The target is tRNA(Phe) 7-((3-amino-3-carboxypropyl)-4-demethylwyosine(37)-N(4))-methyltransferase from Methanopyri.

Target sequence: MHWEGEKRRRLKELERAIERGEVDEAAIPVLETLNSFEEYCTTSSCSGRVVVLHEPEVGDKIGSEFVAKWHEPPEPEEVREAVLKAPEEGITWVKAQPPLFHVMCRDLEAAVRLRNIASEAGFKASSIRSVKSSKVIVEILGGERMDVPAKVNGKLTLREKAWDSVVALCNDILRSGHERLSRLVEALKGLSR

Starting nanobody, numbered sequentially along the chain: QVKLEESGGGLVQAGGSLRLSCAASGRTLSIFVMGWFRQTPGKERELVAAIYMHTDITHYADSVKGRFTISRDNAKSTVYLQMNSLKPEDTAVYYCAAGLNLRFAKYWGPGTQVTVSS

This is the structural model for those sequences.
């Protein structure tokens, strides 16, 4: 009842999120595969994104805000416009972020197995995130990322010609992350034994 | 909204074969698994076979292992149940079901009768 009831509730939430268009289609095969095993239940997902993030000071997570997010490759103009709209004080970043999944695991043994399989499939930053209150959460996380300080105290750091190149690299990382999802699906099939 | 339609049922002699089809139409992103249940009068529906849409992982009831095969056609959102070496005990209404999880399947077909005579 405890585990099965919780998984049922989480799957209903996932179904609603899919219906609302809140789940990346590229993440669907991973979500299906993980939820097909009794001992795993996904709680969040992202297939990767490009973001414009503003920090009032370096490392100020509390004051940080997302100015823009893209789950599909943005045009360089869109990224540049978002950076220009961000607050002048502090640092405005352009980031390419890897795919991420949070998975509730029935026990620690299941969590270790999942983390190891994900790491072997190229998701090297994967970890057991939490064991509090009998809750074991695995974070599956890709290792490819890019962080570019694009505006610092109101001054752009990139020449106008550099925007195409920087955004192209961010988009390559996004596409590489999507391609790795297929490898992850194949590796996760190994959880059936 | 998703709609399921079965076809392929009918009357067959013991030892014979039938192939059931189930086509899904509509918005299918939330369909992770499709499968077949069967029901005889006065009994609850029982899972016969299931297939996951992205991994092809399959599950079969013990009573049909080795005789039935579930498969799918990626391009058409269609699932097939090949039923070989049919026995009178396989007589039932067969229902296609789909969703994120078949324990709580959201979508059901209207059912198709399979009758196996001795």
């Amino acid at each position: 009842m405890h585990w099965e009831g919780e998984k049922r509730r989480r799957l209903k939430e996932l179904e609603r999120a899919i219906e609302r268009g809140e789940v990346d289609e590229a993440a669907i095969p991973v979500l299906e595969t993980l939820n097909s095993f009794e001992e795993y239940c996904t709680t969040s997902s992202c297939s990767g994104r490009v973001v414009v993030l503003h920090e009032p000071e370096v490392g100020d997570k509390i004051g940080s805000e997302f100015v823009a997010k893209w789950h599909e490759p943005p045009e360089p103009e869109e990224v540049r416009e978002a950076v220009l709209k961000a607050p002048e004080e502090g640092i405005t970043w352009v980031k390419a972020q890897p795919p991420l999944f949070h998975v509730m695991c029935r026990d620690l043994e299941a969590a270790v197995r999942l983390r190891n399989i994900a790491s072997e499939a190229g998701f090297k930053a994967s970890s057991i995130r939490s064991v509090k209150s009998s809750k074991v959460i695995v974070e599956i996380l890709g290792g490819e990322r890019m962080d570019v300080p694009a505006k610092v105290n109101g001054k752009l750091t990139l020449r106008e010609k550099a925007w195409d190149s920087v955004v192209a690299l961010c988009n390559d990382i996004l596409r590489s992350g999507h391609e790795r999802l297929s490898r992850l699906v194949e590796a996760l099939k190994g959880l059936s034994r | 909204q998703v709609k399921l339609e079965e076809s392929g049922g009918g009357l067959v002699q013991a030892g014979g074969s039938l192939r059931l089809s189930c086509a899904a139409s509509g918005r299918t992103l939330s369909i992770f698994v499709m499968g077949w249940f069967r029901q005889t009068p006065g009994k609850e529906r029982e899972l016969v076979a299931a297939i996951y849409m992205h991994t092809d992982i399959t599950h079969y009831a013990d009573s049909v292992k080795g005789r039935f095969t579930i498969s799918r056609d990626n391009a058409k959102s269609t699932v097939y149940l090949q039923m070989n070496s049919l026995k009178p005990e396989d007589t039932a209404v067969y229902y296609c079901a789909a969703g994120l999880n078949l324990r709580f399947a959201k979508y059901w077909g209207p059912g198709t009768q399979v009758t196996v005579s001795s």

All structures, and the effect of every change on binding, were computed rather than measured.

## Trial 1: T55V/N101Y/F104D

In the starting binder, CDR2 residue T55 made a backbone hydrogen bond to target E32 and lay against K189, while N101 and F104 in CDR3 touched target L11 and R8. Together, T55V/N101Y/F104D badly hurt predicted binding. The pose shifted, V55 and D104 only grazed the target, and binder R103 lost its salt bridge to E4, although Y101 still met L11. No single change could be blamed.

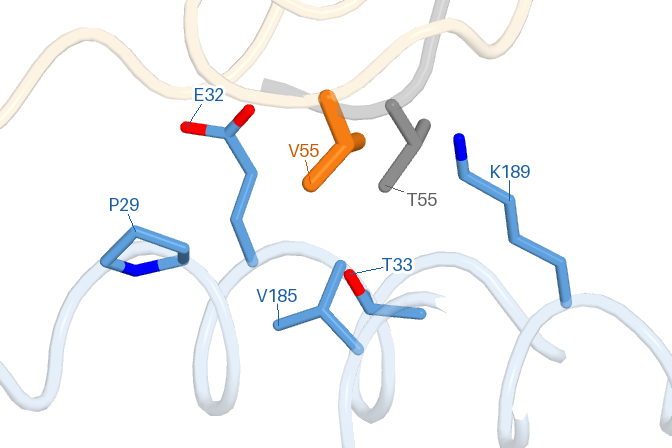
T55V near target E32, T33 and K189, with the old side chain gray, the new one orange and target residues blue. In every panel, a dashed line is a polar contact in that particular model; the discussion ignores those that don't recur across predictions.

## Trial 2: L29Y/F32V/Y107D

In CDR1, L29 touched target E25, and F32 nestled among target L14, I18, I28, L31 and E32. In CDR3, Y107 brushed E15 and E19. Predicted binding dropped sharply with L29Y/F32V/Y107D, and no reliable pose emerged. Shrinking F32 may have left a largely hydrophobic patch underfilled, but the other changes could also have contributed.

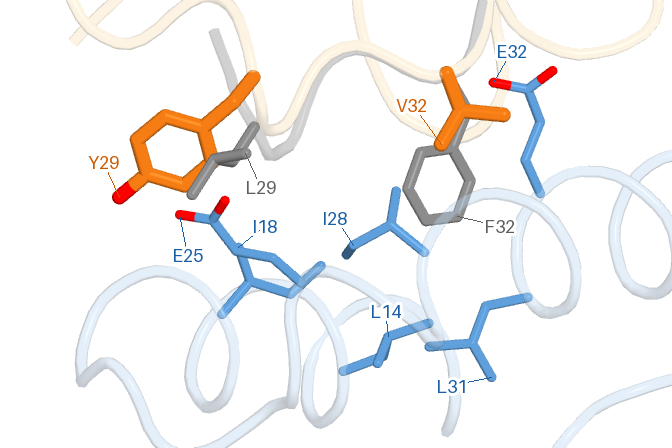
L29Y and F32V, overlaid on the earlier pose, with target L14, I18, E25, I28, L31 and E32.

## Trial 3: T55E

This trial changed only T55, the binder residue between target E32 and K189. With T55E, the binder was predicted to hold the target far less firmly and could not be placed with confidence. Glutamate might have paired with K189, but it probably suited this spot poorly, being longer than threonine and sharing the charge of E32.

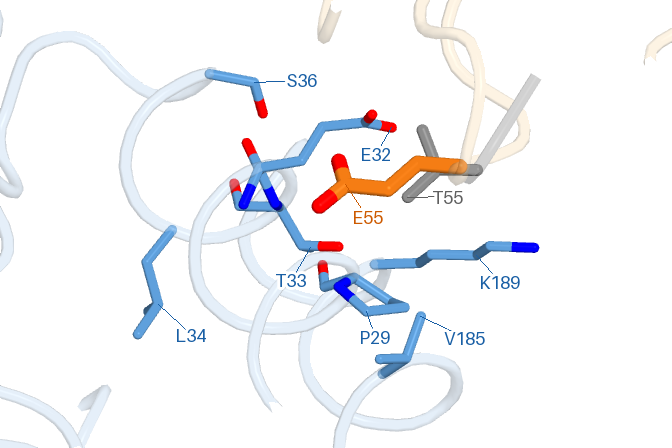
T55E, overlaid on the earlier pose, near target P29, E32, T33 and K189.

## Trial 4: F32P/Y52M/N101T

Binder F32 covered the hydrophobic patch, Y52 in CDR2 rested on target E32 and S36, and N101 touched L11. The F32P/Y52M/N101T variant was predicted to bind much worse, and its position was uncertain. Losing two aromatic rings was a plausible cause, and proline may also have distorted CDR1.

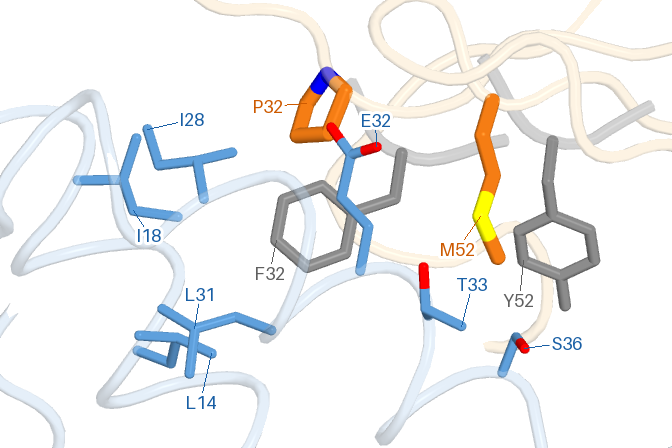
F32P and Y52M with target L14, I18, I28, L31, E32 and S36.

## Trial 5: M53R

Binder M53 hydrogen-bonded to target E32 through its backbone. The prediction classed M53R as strongly affinity-reducing and gave no dependable pose. Arginine could in principle make the same backbone bond, so the contacts did not explain the loss. Perhaps a sizeable nonpolar side chain helped hold CDR2 in shape.

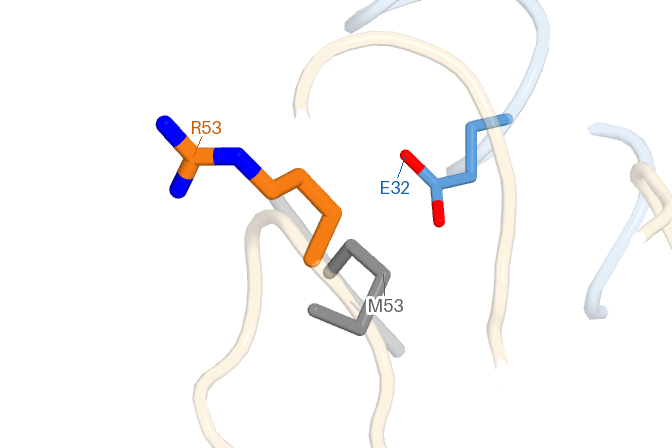
M53R beside target E32.

## Trial 6: F32Y/M53A/R103P

Here the changes fell on binder F32 in the hydrophobic patch, M53 beside target E32, and R103, which formed a salt bridge with E4. F32Y/M53A/R103P was computed to bind far more weakly than the current lead, still the starting design. No convincing complex formed. A hydroxyl in a greasy site, a shortened side chain in CDR2 and a proline in CDR3 were all possible causes.

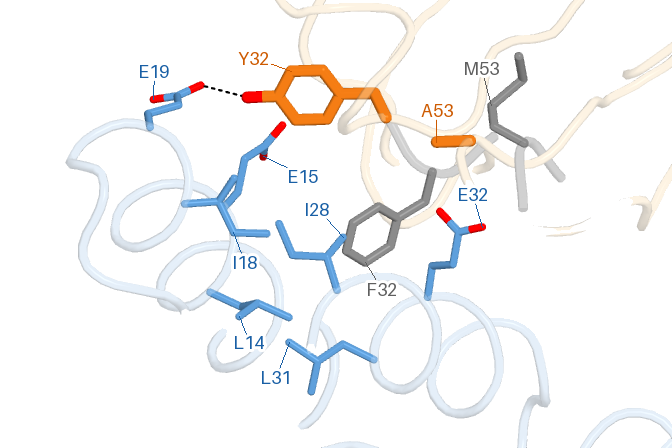
F32Y and M53A with target L14, I18, I28, L31 and E32.

## Trial 7: F104E/K106R/Y107F

In CDR3, F104 leaned on target R8, K106 formed salt bridges with E15 and E19, and Y107 lightly touched those same glutamates. F104E/K106R/Y107F hurt predicted binding. R106 kept both bridges, F107 skimmed E15, and E104 gained a bridge to R8, but binder R103 lost its bridge to E4. The new charge pair apparently did not make up for what was given up, which included the ring at 104.

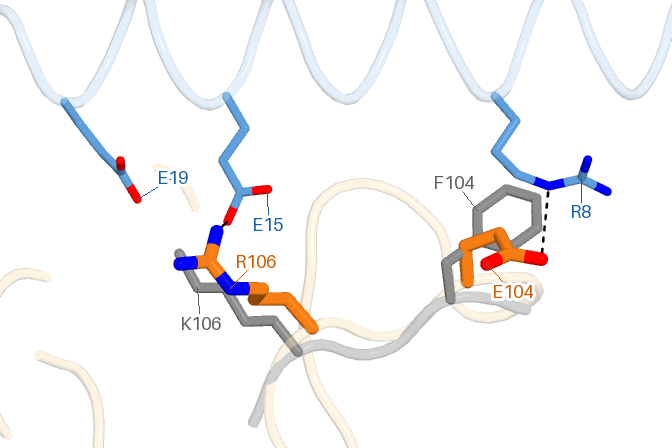
K106R and F104E with target R8, E15 and E19.

## Trial 8: Y52K

Binder Y52 lay against target E32 and S36. Predicted binding went down steeply with Y52K. Lysine still reached both residues but formed no salt bridge with E32. The broad, rigid ring probably supplied packing that a thin, flexible chain could not.

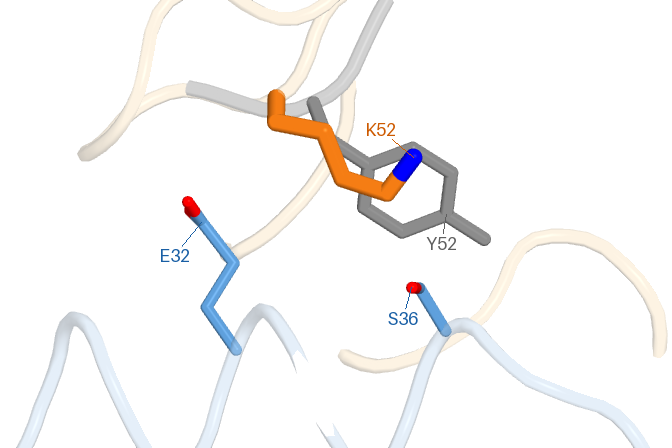
Y52K against target E32 and S36.

## Trial 9: L29H

Binder L29 in CDR1 touched target E25. With L29H, the modelled binder held the target more firmly, and this variant became the current lead. H29 left E25 and only brushed I18, while binder F104 gained contact with K7. Histidine's own contacts hardly explained the gain, which may have come from a subtle resettling of the loops.

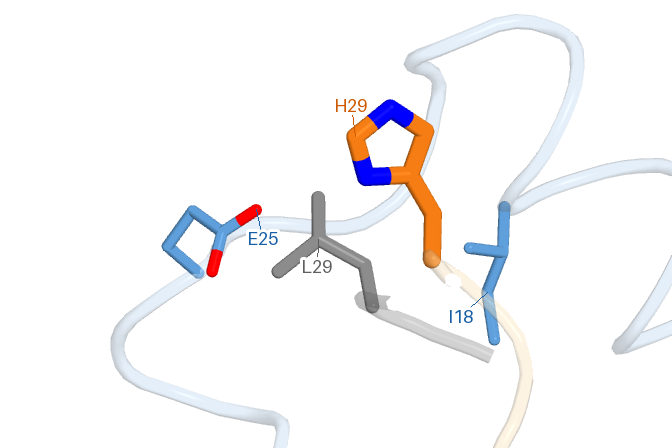
L29H with target I18 and E25.

## Trial 10: F32V

On the new lead, binder F32, surrounded by target L14, I18, I28, L31 and E32, was changed alone. The F32V variant was expected to bind far worse and had no trustworthy pose. Valine is also hydrophobic, so the patch seemed to need the size and shape of phenylalanine as well as its nonpolar character.

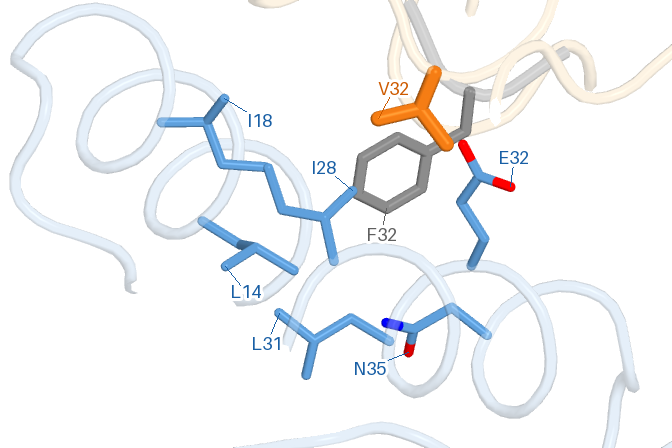
F32V among target L14, I18, I28, L31 and E32.

## Trial 11: S30N/H54R/T55N

Binder S30 touched target I18. H54 packed against target I28, P29 and E32, T55 now met P29, and both hydrogen-bonded to E32 through backbone and side chain. S30N/H54R/T55N came out as strongly affinity-reducing in the prediction, with no settled pose. The new side chains could all donate hydrogen bonds, but perhaps not in the geometry that E32 required.

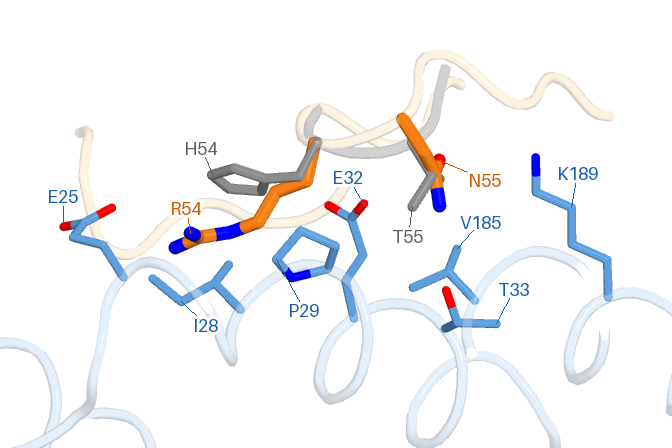
H54R and T55N, overlaid on the earlier pose, with target I28, P29, E32 and T33.

## Trial 12: M53G/T55F/F104N

Binder M53 and T55 both bonded to target E32, and F104 spread across E4, K7, R8 and L11. M53G/T55F/F104N was predicted to bind much more weakly than the current lead, and its placement was unreliable. Glycine may have loosened CDR2, phenylalanine may have crowded position 55, and asparagine offered less packing surface at 104.

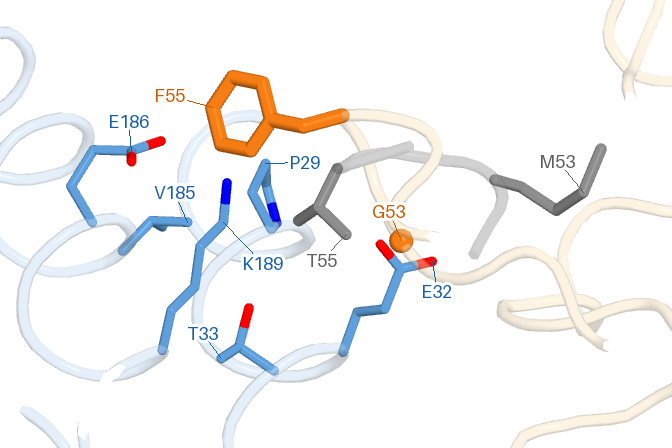
T55F and M53G, overlaid on the earlier pose, near target P29, E32, T33 and K189.

## Trial 13: H29V/L100R/F104E

Binder H29 grazed target I18, L100 in CDR3 sat against L11, L14 and E15, and F104 covered the neighboring stretch of helix. H29V/L100R/F104E severely hurt predicted binding and left the pose unresolved. Putting charges in place of two hydrophobic residues beside target L11 was a likely cause, though neither change was isolated.

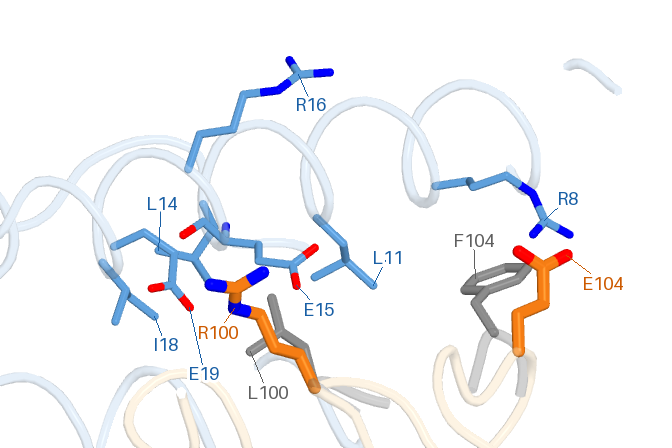
L100R and F104E, overlaid on the earlier pose, with target R8, L11, L14 and E15.

## Trial 14: H54V

Binder H54 both packed against target I28 and P29 and hydrogen-bonded to E32. For H54V, computed binding fell a long way, and no credible pose was found. Valine has neither a flat ring nor a polar side-chain atom, and this site probably rewarded histidine for combining the two.

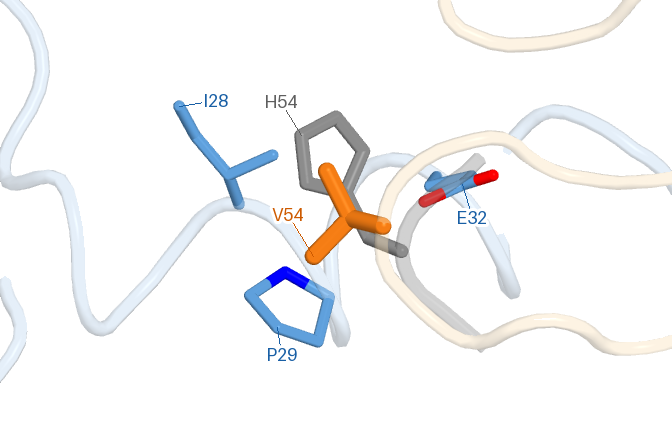
H54V with target I28, P29 and E32.

## Trial 15: S30T/M53L/F104Y

Binder S30 touched target I18, the backbone of M53 bonded to E32, and F104 lay on E4, K7, R8 and L11. With S30T/M53L/F104Y, the binder was predicted to grip more firmly, and it became the current lead. T30 reached E15 and E19 as well as I18, while L53 and Y104 kept their predecessors' contacts. Threonine's extra methyl group may have improved packing, but the credit belonged to the three conservative changes together.

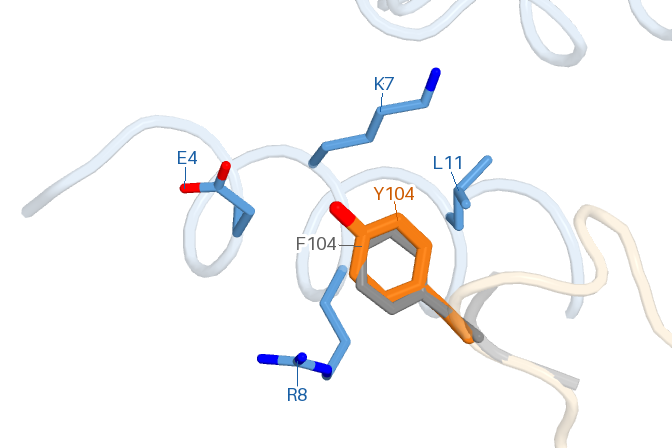
F104Y against target E4, K7, R8 and L11.

## Trial 16: R27H/H29K/Y104S

In CDR1, R27 skimmed target E19, and H29 skimmed I18 and E19, while Y104 in CDR3 covered E4, K7, R8 and L11. The R27H/H29K/Y104S variant was predicted to bind worse. H27 settled on E19 and K29 formed a salt bridge with E25, but S104 touched only R8. Binder N101 also traded a hydrogen bond to the backbone of target N35 for contact with L11. As in trial 7, a new salt bridge apparently failed to offset losses that included the ring at 104.

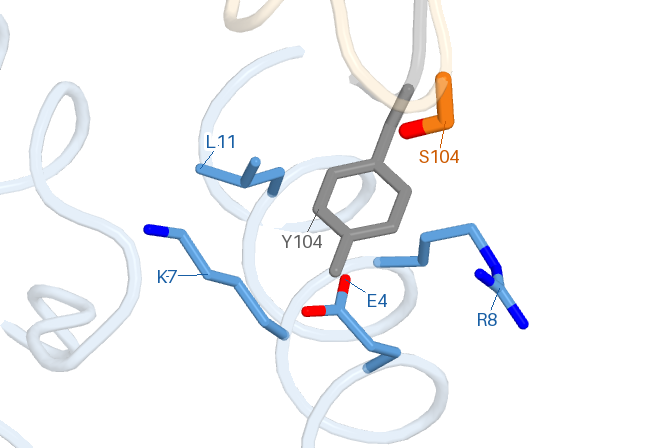
Y104S with target E4, K7, R8 and L11.

## Trial 17: T55V

Binder T55, which touched target P29 and made two kinds of hydrogen bond to E32, was changed alone. The prediction classed T55V as strongly affinity-reducing. The binder adopted a different pose, with V55 against target T157 and L158. Valine is nearly threonine's shape but lacks its hydroxyl, which suggested that this group helped anchor CDR2 at E32.

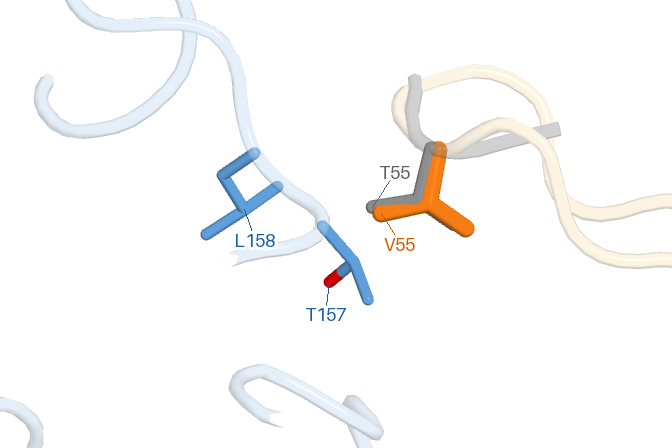
T55V near target T157 and L158, with the two binders superimposed.

## What this target wants

The best design came from trial 15 and carried L29H/S30T/M53L/F104Y. It was predicted to bind far better than the start, with a confidently modelled interface.

Final sequence: QVKLEESGGGLVQAGGSLRLSCAASGRTHTIFVMGWFRQTPGKERELVAAIYLHTDITHYADSVKGRFTISRDNAKSTVYLQMNSLKPEDTAVYYCAAGLNLRYAKYWGPGTQVTVSS

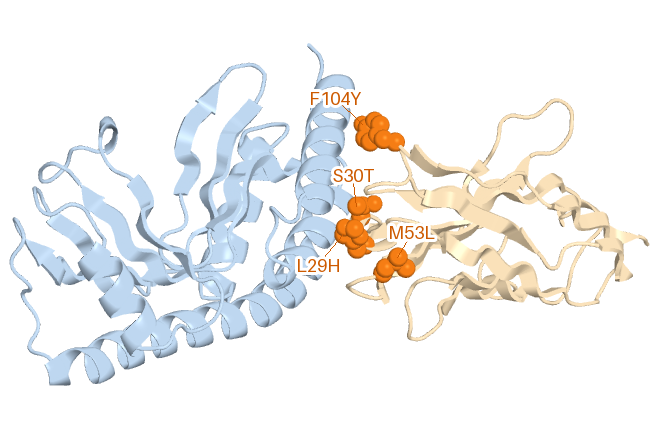
The final complex, with the target pale blue, the binder pale orange and side chains that differ from the start as orange spheres.

The predictions favored a binder that covers the hydrophobic face of the target's helices and surrounds target E32 with hydrogen bonds. In CDR1, this meant phenylalanine at 32 against target L14, I18, I28 and L31. In CDR2, it meant tyrosine at 52 for packing, methionine or leucine at 53, and histidine and threonine at 54 and 55 to bond to E32. Single changes at all five positions were very costly.

Evidence for CDR3 came only from combined changes, but the favored designs kept L100 against target L11 and L14 and an aromatic ring at 104 across E4, K7, R8 and L11. Binder K106 and Y107 added polar contacts to target E15. There was room for improvement in CDR1, with histidine at 29 and, as part of a set, threonine at 30.

The predictions argued against shrinking the aromatic residues at 32, 52 and 104, removing the hydrogen-bonding groups at 54 and 55, or giving up a well-packed side chain for a charged one merely because an opposite charge lies nearby.